Mutations in an antibody Fv modelled against bacterial phosphoribosyl-ATP pyrophosphatase

The target is bacterial phosphoribosyl-ATP pyrophosphatase, whose residues appear without a prefix: MKQDILNSLDEILEQRKQASPDDSYTAKLFNDGIDSILKKVGEEATETVIASKSGKSADIIHEIADLWFHTLVLLKYHGLDSNDVLQELEGRFGLSGLEEKANRKK

The starting Fv has heavy (H:) and light (L:) chains, each numbered sequentially: VH: QVQLVQSGAEVKKPGASVKVSCKVSGYAFTDYNTHWVRQAPGKGLEWMGGFYTLSGKAIYAQKFQGRVTMTEDTSTDTAYMELSSLRSEDTAVYYCATGDNLAPSRTIFRPWGRGTLVTVSS VL: QSALTQPPSASGSPGQSVTISCTGTSSDFGNLRYVSWYQQHPGKAPKLMIYEDSTRPSGVPDRFSGSKSGNTASLTVSGLQAEDEADYYCSSLDRSRYETVFGTGTKVTVL

The two are predicted to dock like this:
């Protein structure tokens, strides 16, 4: 289910590129261009710092979710999605299918 | 053109229930959350809750938990809000309003219905 | 009950500026996030004027501007016009209950 949420967000974000900026928050971000998206990522990172200093778990989760969301928008703008990031993280664990496959060939 | 068409005014006795409808046209209905906001005469706006289409679940303001039910019928693109155990202080205009279901905040409401007056009197 | 506090009224002459404040407690709201502002004329539904603290929807004149600092947000209406006479409500997220809250409302009068 949680992996399904990231995949669902990636699919919906792709569709919303074509939606009207007047009707869709995410369409407006895509329409306004990369600098608007980057501004939101920076803002959410700052809010995450502030939430962490307050120490309220719910605030921390909220701001990290907003940060994640806007990083998904950034990825989609560049033709990437959450799976590209998850694959990078898997590689750091030595769990990547490409790394495992390469190791077997040795 | 997006339109939210609400059901007509209702007069109820204390202890009764009311179910207000909100038909959405001009949108892909499942791309938007539907929120319910009420306004007692001469008073401010009060958020009652919303139906979140990505999960298919409603979230209710704590004040109304146990008395309110919010549902949707995607075959008719209609949202419903039912408030039970009515009291005279529930007399208000009840608005539906929509918001993009991907927006990170719960404060972007556009468009709004015209409102449904519910009067609770003995 | 949590609240976003606004002044009950504000006024200005045509062409002047009016600024409306919206203040939440840090315990319920923290630093305010995702502030929206709504304009409501008598007998009408509210209209979204500002969202995401300072973003204007299409069709809202640039004489409406929003800002925030800490637990206080502000709406400024510059170049005040007769049609700006209305009630104005802020909205933000109550983080302790995860509920949307509207401010207490401000009636703007154009003199």
């Amino acid at each position: 289910m949680k992996q399904d949420i990231l995949n669902s967000l990636d699919e919906i974000l792709e569709q919303r590129k074509q939606a009207s900026p007047d009707d869709s928050y995410t369409a407006k971000l895509f329409n306004d261009g990369i600098d608007s998206i980057l501004k939101k990522v920076g803002e959410e990172a700052t809010e995450t710092v502030i939430a962490s200093k307050s120490g309220k778990s719910a605030d921390i989760i909220h701001e990290i979710a907003d940060l994640w969301f806007h990083t998904l928008v950034l990825l989609k703008y560049h033709g990437l999605d959450s799976n590209d990031v998850l694959q990078e993280l898997e590689g750091r664990f030595g769990l990547s299918g490409l790394e495992e496959k390469a190791n077997r060939k040795k | 053109q997006v339109q939210l068409v609400q059901s007509g005014a209702e007069v109820k006795k204390p202890g009764a229930s009311v179910k207000v409808s909100c038909k959405v046209s001009g949108y892909a209905f499942t791309d938007y959350n539907t929120h319910w906001v009420r306004q007692a005469p001469g008073k401010g706006l009060e958020w009652m809750g919303g139906f979140y289409t990505l999960s298919g679940k409603a979230i209710y303001a704590q004040k109304f938990q146990g008395r309110v039910t919010m549902t949707e019928d995607t075959s008719t693109d209609t949202a419903y809000m039912e408030l039970s155990s009515l009291r005279s202080e529930d007399t208000a205009v009840y608005y539906c309003a929509t918001g993009d279901n991907l927006a990170p905040s719960r404060t972007i409401f556009r468009p709004w219905g015209r409102g449904t007056l519910v009067t609770v009197s003995s | 009950q949590s609240a976003l506090t606004q002044p009950p009224s504000a006024s200005g002459s045509p062409g002047q500026s009016v600024t409306i404040s919206c203040t939440g407690t840090s315990s319920d709201f923290g630093n305010l996030r995702y502030v929206s502002w709504y304009q409501q004329h008598p007998g009408k539904a509210p209209k979204l004027m500002i969202y995401e603290d300072s973003t204007r929807p299409s069709g809202v004149p640039d004489r409406f501007s929003g800002s925030k600092s800490g637990n206080t947000a502000s709406l400024t209406v510059s170049g005040l016009q007769a049609e700006d006479e209305a009630d104005y409500y802020c909205s933000s997220l109550d983080r302790s209950r995860y509920e949307t809250v509207f401010g207490t409302g401000t009636k703007v009068t154009v003199l």

All structures and binding changes described here are computational predictions, not measurements.

With aspartate in place of H:Asn101 in CDR-H3 and histidine in place of L:Tyr34 in CDR-L1, computed binding goes up sharply. The contacts do not explain the gain. H:Asn101 hydrogen-bonds to Arg16, whereas the aspartate has no stable partner in this model. L:Tyr34 rests against His62 and hydrogen-bonds to Asp66, whereas the histidine only grazes Lys40, Glu44 and Asp66. This variant becomes the baseline.

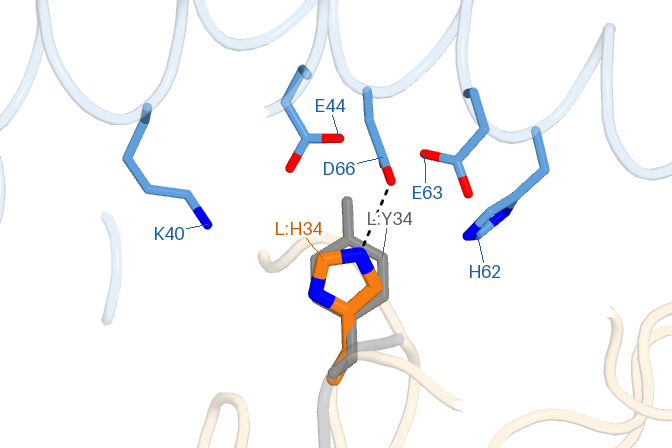
Histidine in place of L:Tyr34 near Lys40, Glu44, His62 and Asp66, with the old side chain gray, the new one orange and target residues blue. Only one of the repeated predictions is pictured each time, with dashes for its possible hydrogen bonds; the text counts only contacts that most of the models share.

Phenylalanine in place of H:Pro104 in CDR-H3, with lysine in place of L:Leu93 in CDR-L3, leaves computed binding about level. The proline's packing against Tyr25 and the leucine's faint contact with His62 disappear, and neither new residue engages the target. New bonds from H:Ser105 to Asp66 and from H:Arg106 to Tyr25 and Glu44 may compensate. The baseline stays.

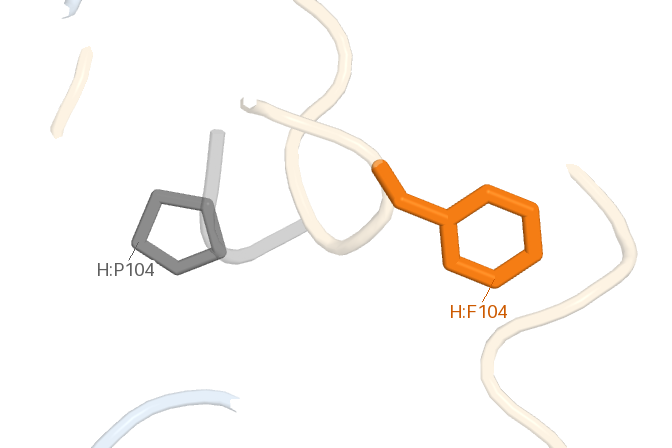
Phenylalanine in place of H:Pro104, with the old binder laid onto the new pose and no target residue close enough to draw.

Phenylalanine in place of L:Arg95 and lysine in place of L:Tyr98, both in CDR-L3, also make little difference to computed binding. The arginine forms salt bridges with Asp59 and Glu63 and lies against His62. The ring gives up the charge pairing but covers Ala58, Asp59 and His62, so packing may substitute for it. Position 98 makes no lasting contact either way. Neither mutation is kept.

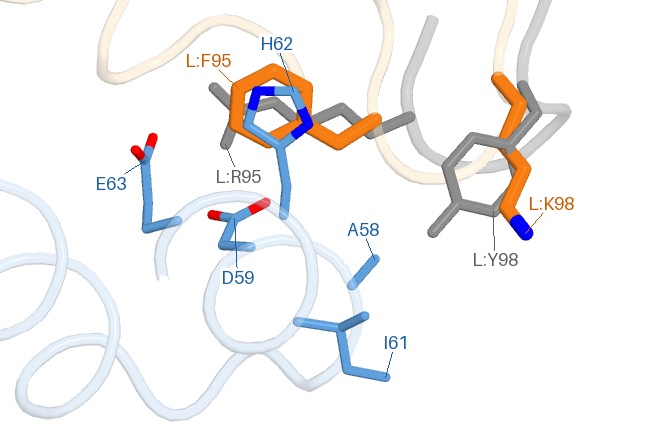
Phenylalanine in place of L:Arg95 and lysine in place of L:Tyr98, with Ala58, Asp59, His62 and Glu63.

Computed binding goes up with valine in place of H:Pro104 and glutamate in place of L:Gly30 in CDR-L1. The valine trades packing on Tyr25 for light contact with His62, Asp66 and His70, while position 30 stays off the target. The benefit may be indirect, since L:Asn31 gains a hydrogen bond to Glu47 and L:His34 gains one to His62. Both mutations enter the baseline.

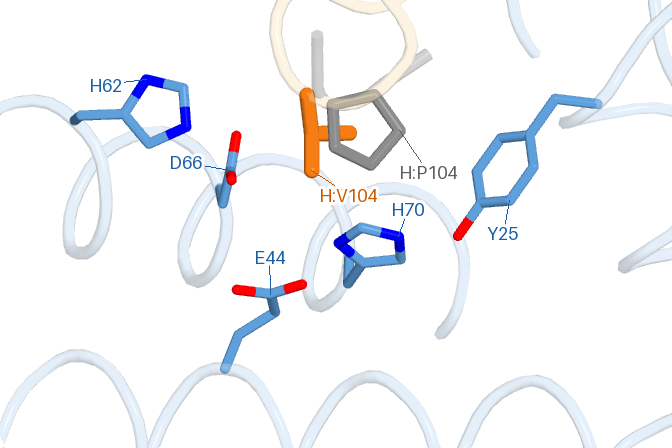
Valine in place of H:Pro104, with Tyr25, His62, Asp66 and His70.

A variant with asparagine in place of H:Asp101 and histidine in place of L:Arg33 in CDR-L1 sends computed binding steeply down. In the current baseline, H:Asp101 forms a salt bridge with Arg16 and a hydrogen bond with Thr26, and the asparagine keeps neither. L:Arg33 pairs with the helical residues Glu44, Glu47 and Glu63, whereas the shorter, mostly neutral histidine only leans on Glu47. Either loss of charge could contribute, and the variant is dropped.

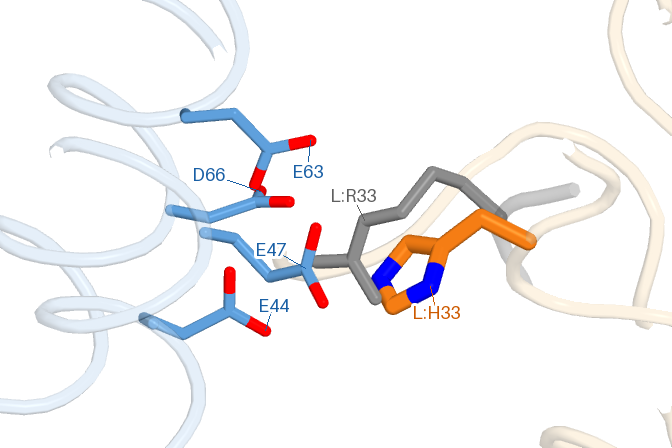
Histidine in place of L:Arg33, with Glu44, Glu47, Glu63 and Asp66.

When valine is in place of L:Asn31 in CDR-L1 and phenylalanine in place of framework residue L:Tyr51, computed binding goes far down. Valine cannot make the asparagine's hydrogen bond to Glu47, and nearby L:Arg33 loses its salt bridge to Glu44. The phenylalanine packs more closely than the tyrosine against Tyr25 and Lys28, apparently without making up the loss. The baseline is unchanged.

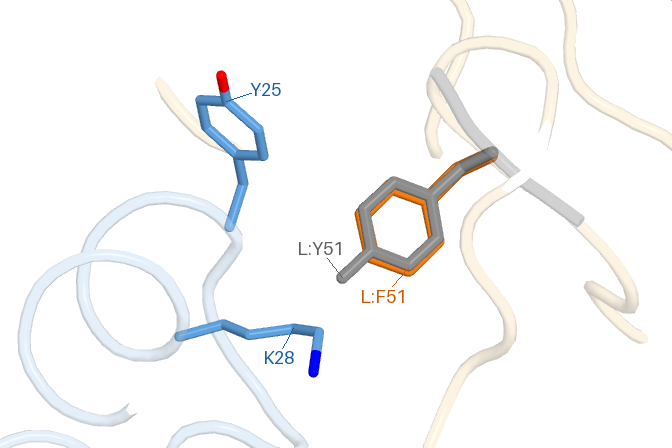
Phenylalanine in place of L:Tyr51, with Tyr25 and Lys28.

Histidine in place of H:Arg110 in CDR-H3, together with aspartate in place of L:Ser27 in CDR-L1, takes computed binding down. Position 110 still hydrogen-bonds to the backbone of Asp22, and the backbone at position 27 still bonds to Lys56, so the contacts offer no clear cause. Removing a positive charge beside the acidic Asp22 and Asp23 loop is one possibility. The pair is discarded.

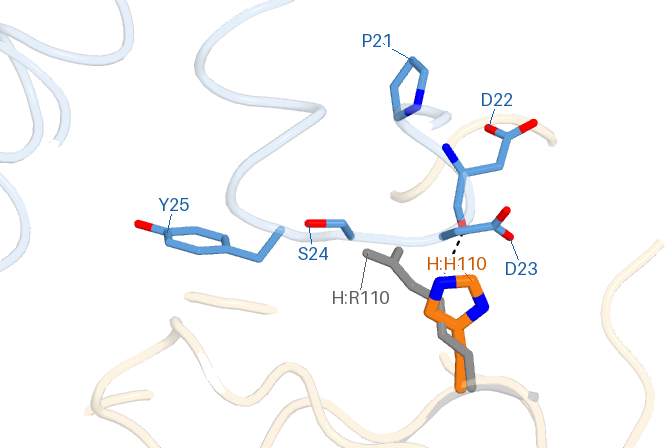
Histidine in place of H:Arg110, with the target segment from Pro21 to Tyr25.

With proline in place of H:Val104 and lysine in place of L:His34, computed binding goes down. The proline packs against Tyr25 and His70, making more contact than the valine. The lysine exchanges the histidine's hydrogen bonds to His62 and Asp66 for a salt bridge with Glu44, but it also approaches Lys40. Repulsion there may contribute, although the proline's effect cannot be separated. The baseline holds.

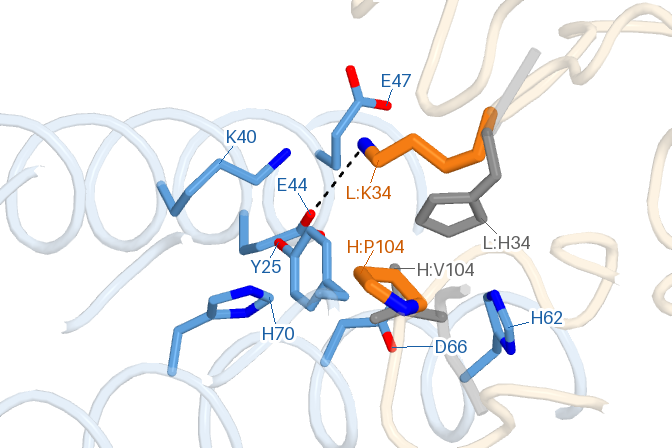
Proline in place of H:Val104 and lysine in place of L:His34, with Tyr25, Lys40, Glu44, His62, Asp66 and His70.

Leucine in place of H:Asp100 and aspartate in place of H:Ser105, both in CDR-H3, bring computed binding down heavily. The complex can no longer be modelled with confidence, so the new contacts are unknown. H:Asp100 sits against Ser24 and Tyr25 and hydrogen-bonds to the Tyr25 backbone, which a leucine side chain cannot do. H:Ser105 has no regular target partner. The lost bond is a plausible cause, and the variant is set aside.

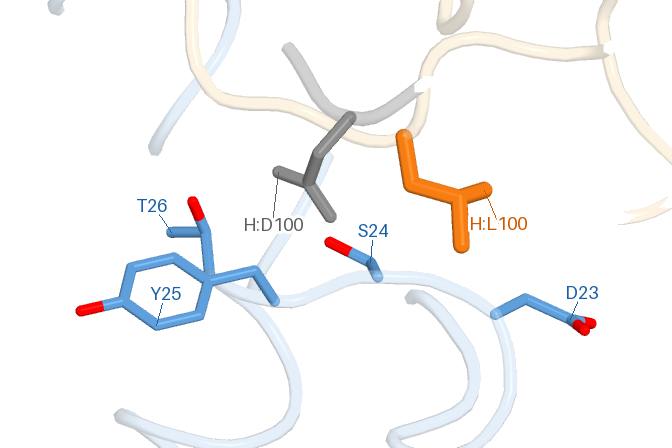
Leucine in place of H:Asp100, with Asp23, Ser24, Tyr25 and Thr26.

For valine in place of H:Ala103 in CDR-H3 and lysine in place of L:Tyr98, computed binding goes up. The alanine has no stable contact, while the larger valine reaches Phe69, a suitable hydrophobic partner. The lysine loses the tyrosine's slight touch on His62 and adds no contact. The new packing is the likelier explanation, though it is not tested alone. Both mutations join the baseline.

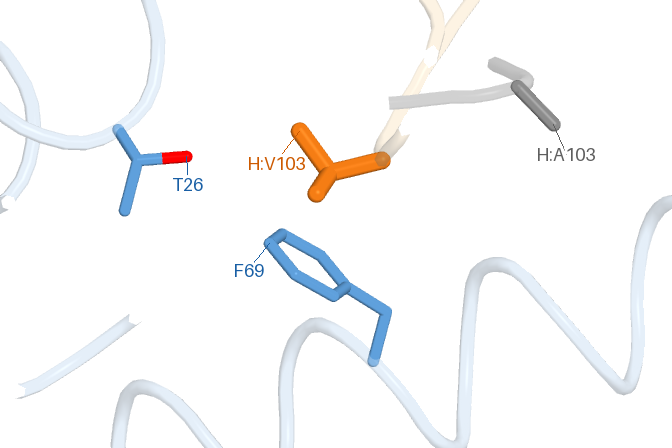
Valine in place of H:Ala103 near Thr26 and Phe69, with the old binder laid onto the new pose.

Aspartate in place of L:Asn31, combined with asparagine in place of L:Arg33, drives computed binding a long way down. The hydrogen bond from position 31 to Glu47 gives way to neighbouring negative charges, and position 33 loses all its salt bridges and packing. Both changes appear ill suited to this acidic surface, and neither is retained.

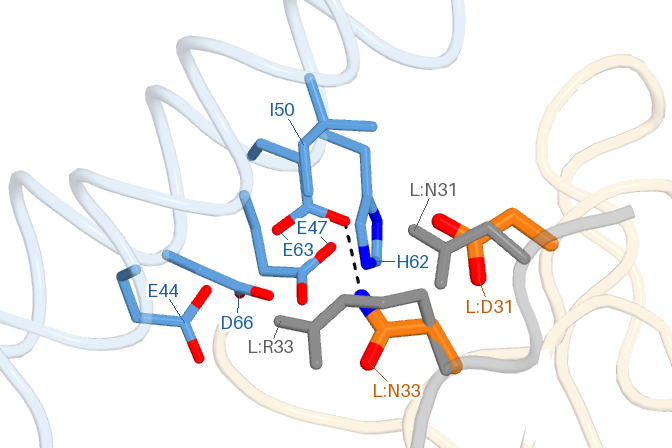
Aspartate in place of L:Asn31 and asparagine in place of L:Arg33, with Glu44, Glu47, Glu63 and Asp66.

Computed binding holds roughly steady with lysine in place of H:Tyr32 in CDR-H1 and tyrosine in place of L:Asp28 in CDR-L1. The old residues only brush Asp23 and Lys56, respectively, and the new ones make no persistent contact. H:Phe29 and H:Thr30 gain contacts around Gln15, Arg16 and Ala19, while H:Leu54 leaves Ile12, changes that may cancel. The baseline remains.

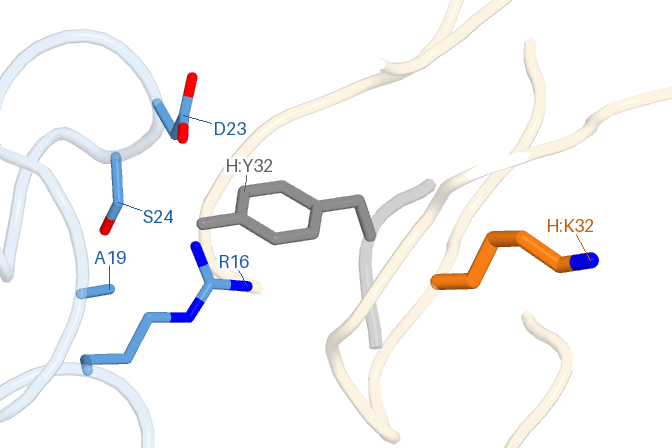
Lysine in place of H:Tyr32, with Arg16, Ala19, Asp23 and Ser24.

Pairing asparagine in place of H:Asp31 in CDR-H1 with histidine in place of L:Arg33 sends computed binding sharply down. The asparagine preserves the backbone hydrogen bond to Arg16 and adds a bond to Gln15. The histidine, however, only skims Glu47 and Glu63, and L:Asn31 loses its bond to Glu47. Every replacement of L:Arg33 accompanies a large predicted drop, which suggests that its reach and charge matter. The variant is not adopted.

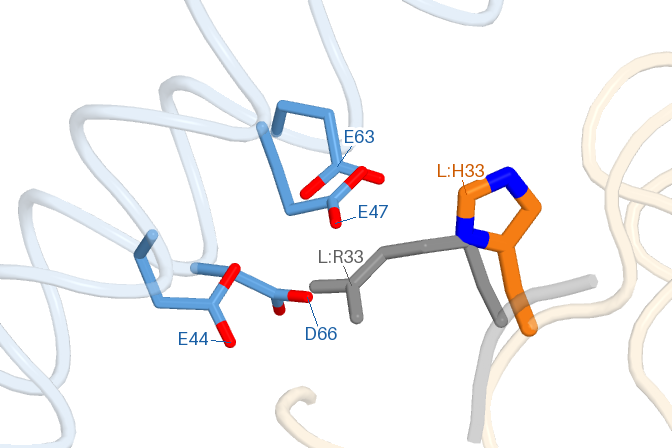
Histidine in place of L:Arg33, with Glu44, Glu47, Glu63 and Asp66.

With phenylalanine in place of H:Asp31 and glycine in place of L:Arg95, computed binding goes down. The phenylalanine keeps the backbone bond to Arg16 and adds packing on Glu11, Ile12 and Gln15. Glycine gives up the arginine's salt bridges and its packing on Asp59 and His62, roles that L:Arg97 partly takes over. Given the neutral result with phenylalanine at L:95, lost bulk may matter more than lost charge. The baseline stands.

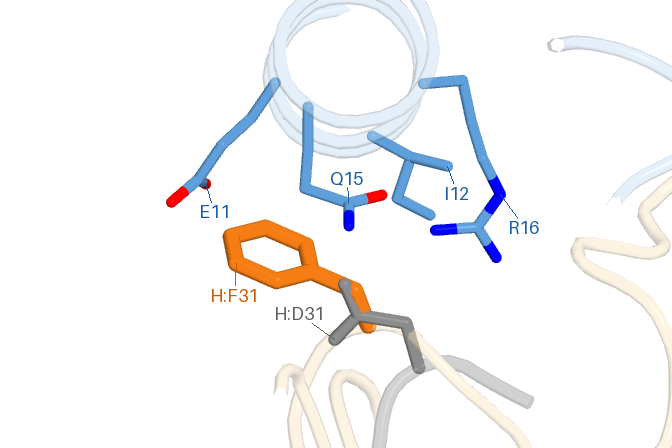
Phenylalanine in place of H:Asp31, with Glu11, Ile12, Gln15 and Arg16.

Aspartate in place of H:Tyr32 and tryptophan in place of H:Leu102 in CDR-H3 leave computed binding essentially unchanged. Position 32 loses only its marginal contact with Asp23. The tryptophan packs on Ile12 as the leucine does, and its extra size finds no new partner. Neither mutation is carried forward.

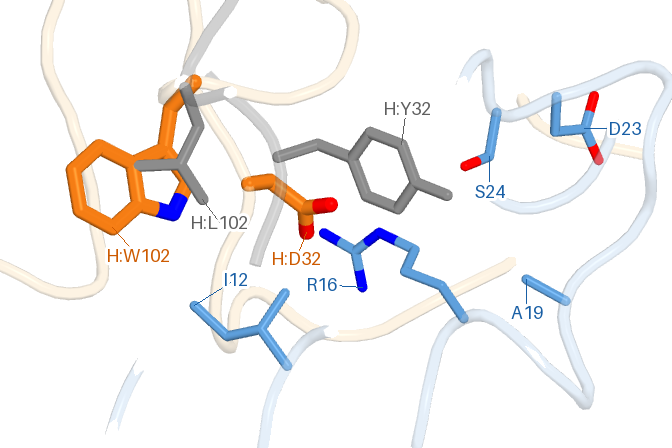
Aspartate in place of H:Tyr32 and tryptophan in place of H:Leu102, with Ile12, Arg16 and Asp23.

The best design is therefore the standing baseline, carrying H:Asp101, H:Val103, H:Val104, L:Glu30, L:His34 and L:Lys98. Its interface is confidently modelled, and its computed binding is far above that of the start.

Its sequence is: VH: QVQLVQSGAEVKKPGASVKVSCKVSGYAFTDYNTHWVRQAPGKGLEWMGGFYTLSGKAIYAQKFQGRVTMTEDTSTDTAYMELSSLRSEDTAVYYCATGDDLVVSRTIFRPWGRGTLVTVSS VL: QSALTQPPSASGSPGQSVTISCTGTSSDFENLRHVSWYQQHPGKAPKLMIYEDSTRPSGVPDRFSGSKSGNTASLTVSGLQAEDEADYYCSSLDRSRKETVFGTGTKVTVL

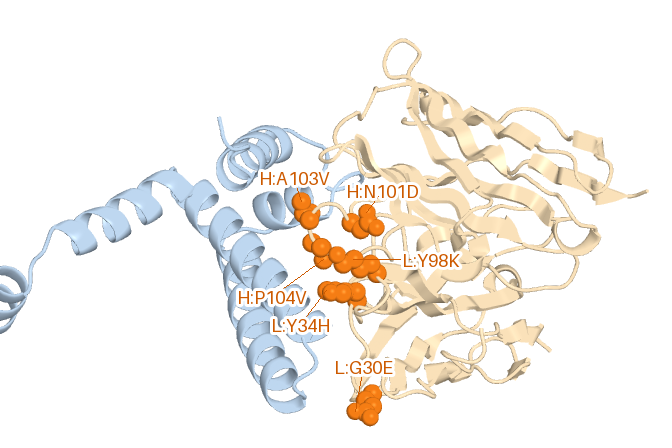
The final complex, with the target pale blue, the binder pale orange and side chains that differ from the start as orange spheres.

Although mutations are only tested in pairs, the predictions favor a clear pattern. Facing the target's acidic helices, they favor arginine at L:33 for Glu44, Glu47 and Glu63, a neutral hydrogen-bond donor at L:31 for Glu47, and histidine at L:34 for His62 and Asp66. A large side chain suits L:95, over Asp59 and His62. In CDR-H3 they favor aspartate at H:100 for the Tyr25 backbone, followed by hydrophobic residues at H:102, H:103 and H:104 for Ile12, Phe69 and Tyr25, respectively. Aspartate at H:101 and arginine at H:110 are worth keeping on less direct evidence, while H:32 appears tolerant.

The changes to avoid are replacing L:Arg33 with a shorter, neutral residue, losing the hydrogen bonds at L:31 or H:100, stripping the side chain from L:95, and placing like charges beside Glu47 or Lys40.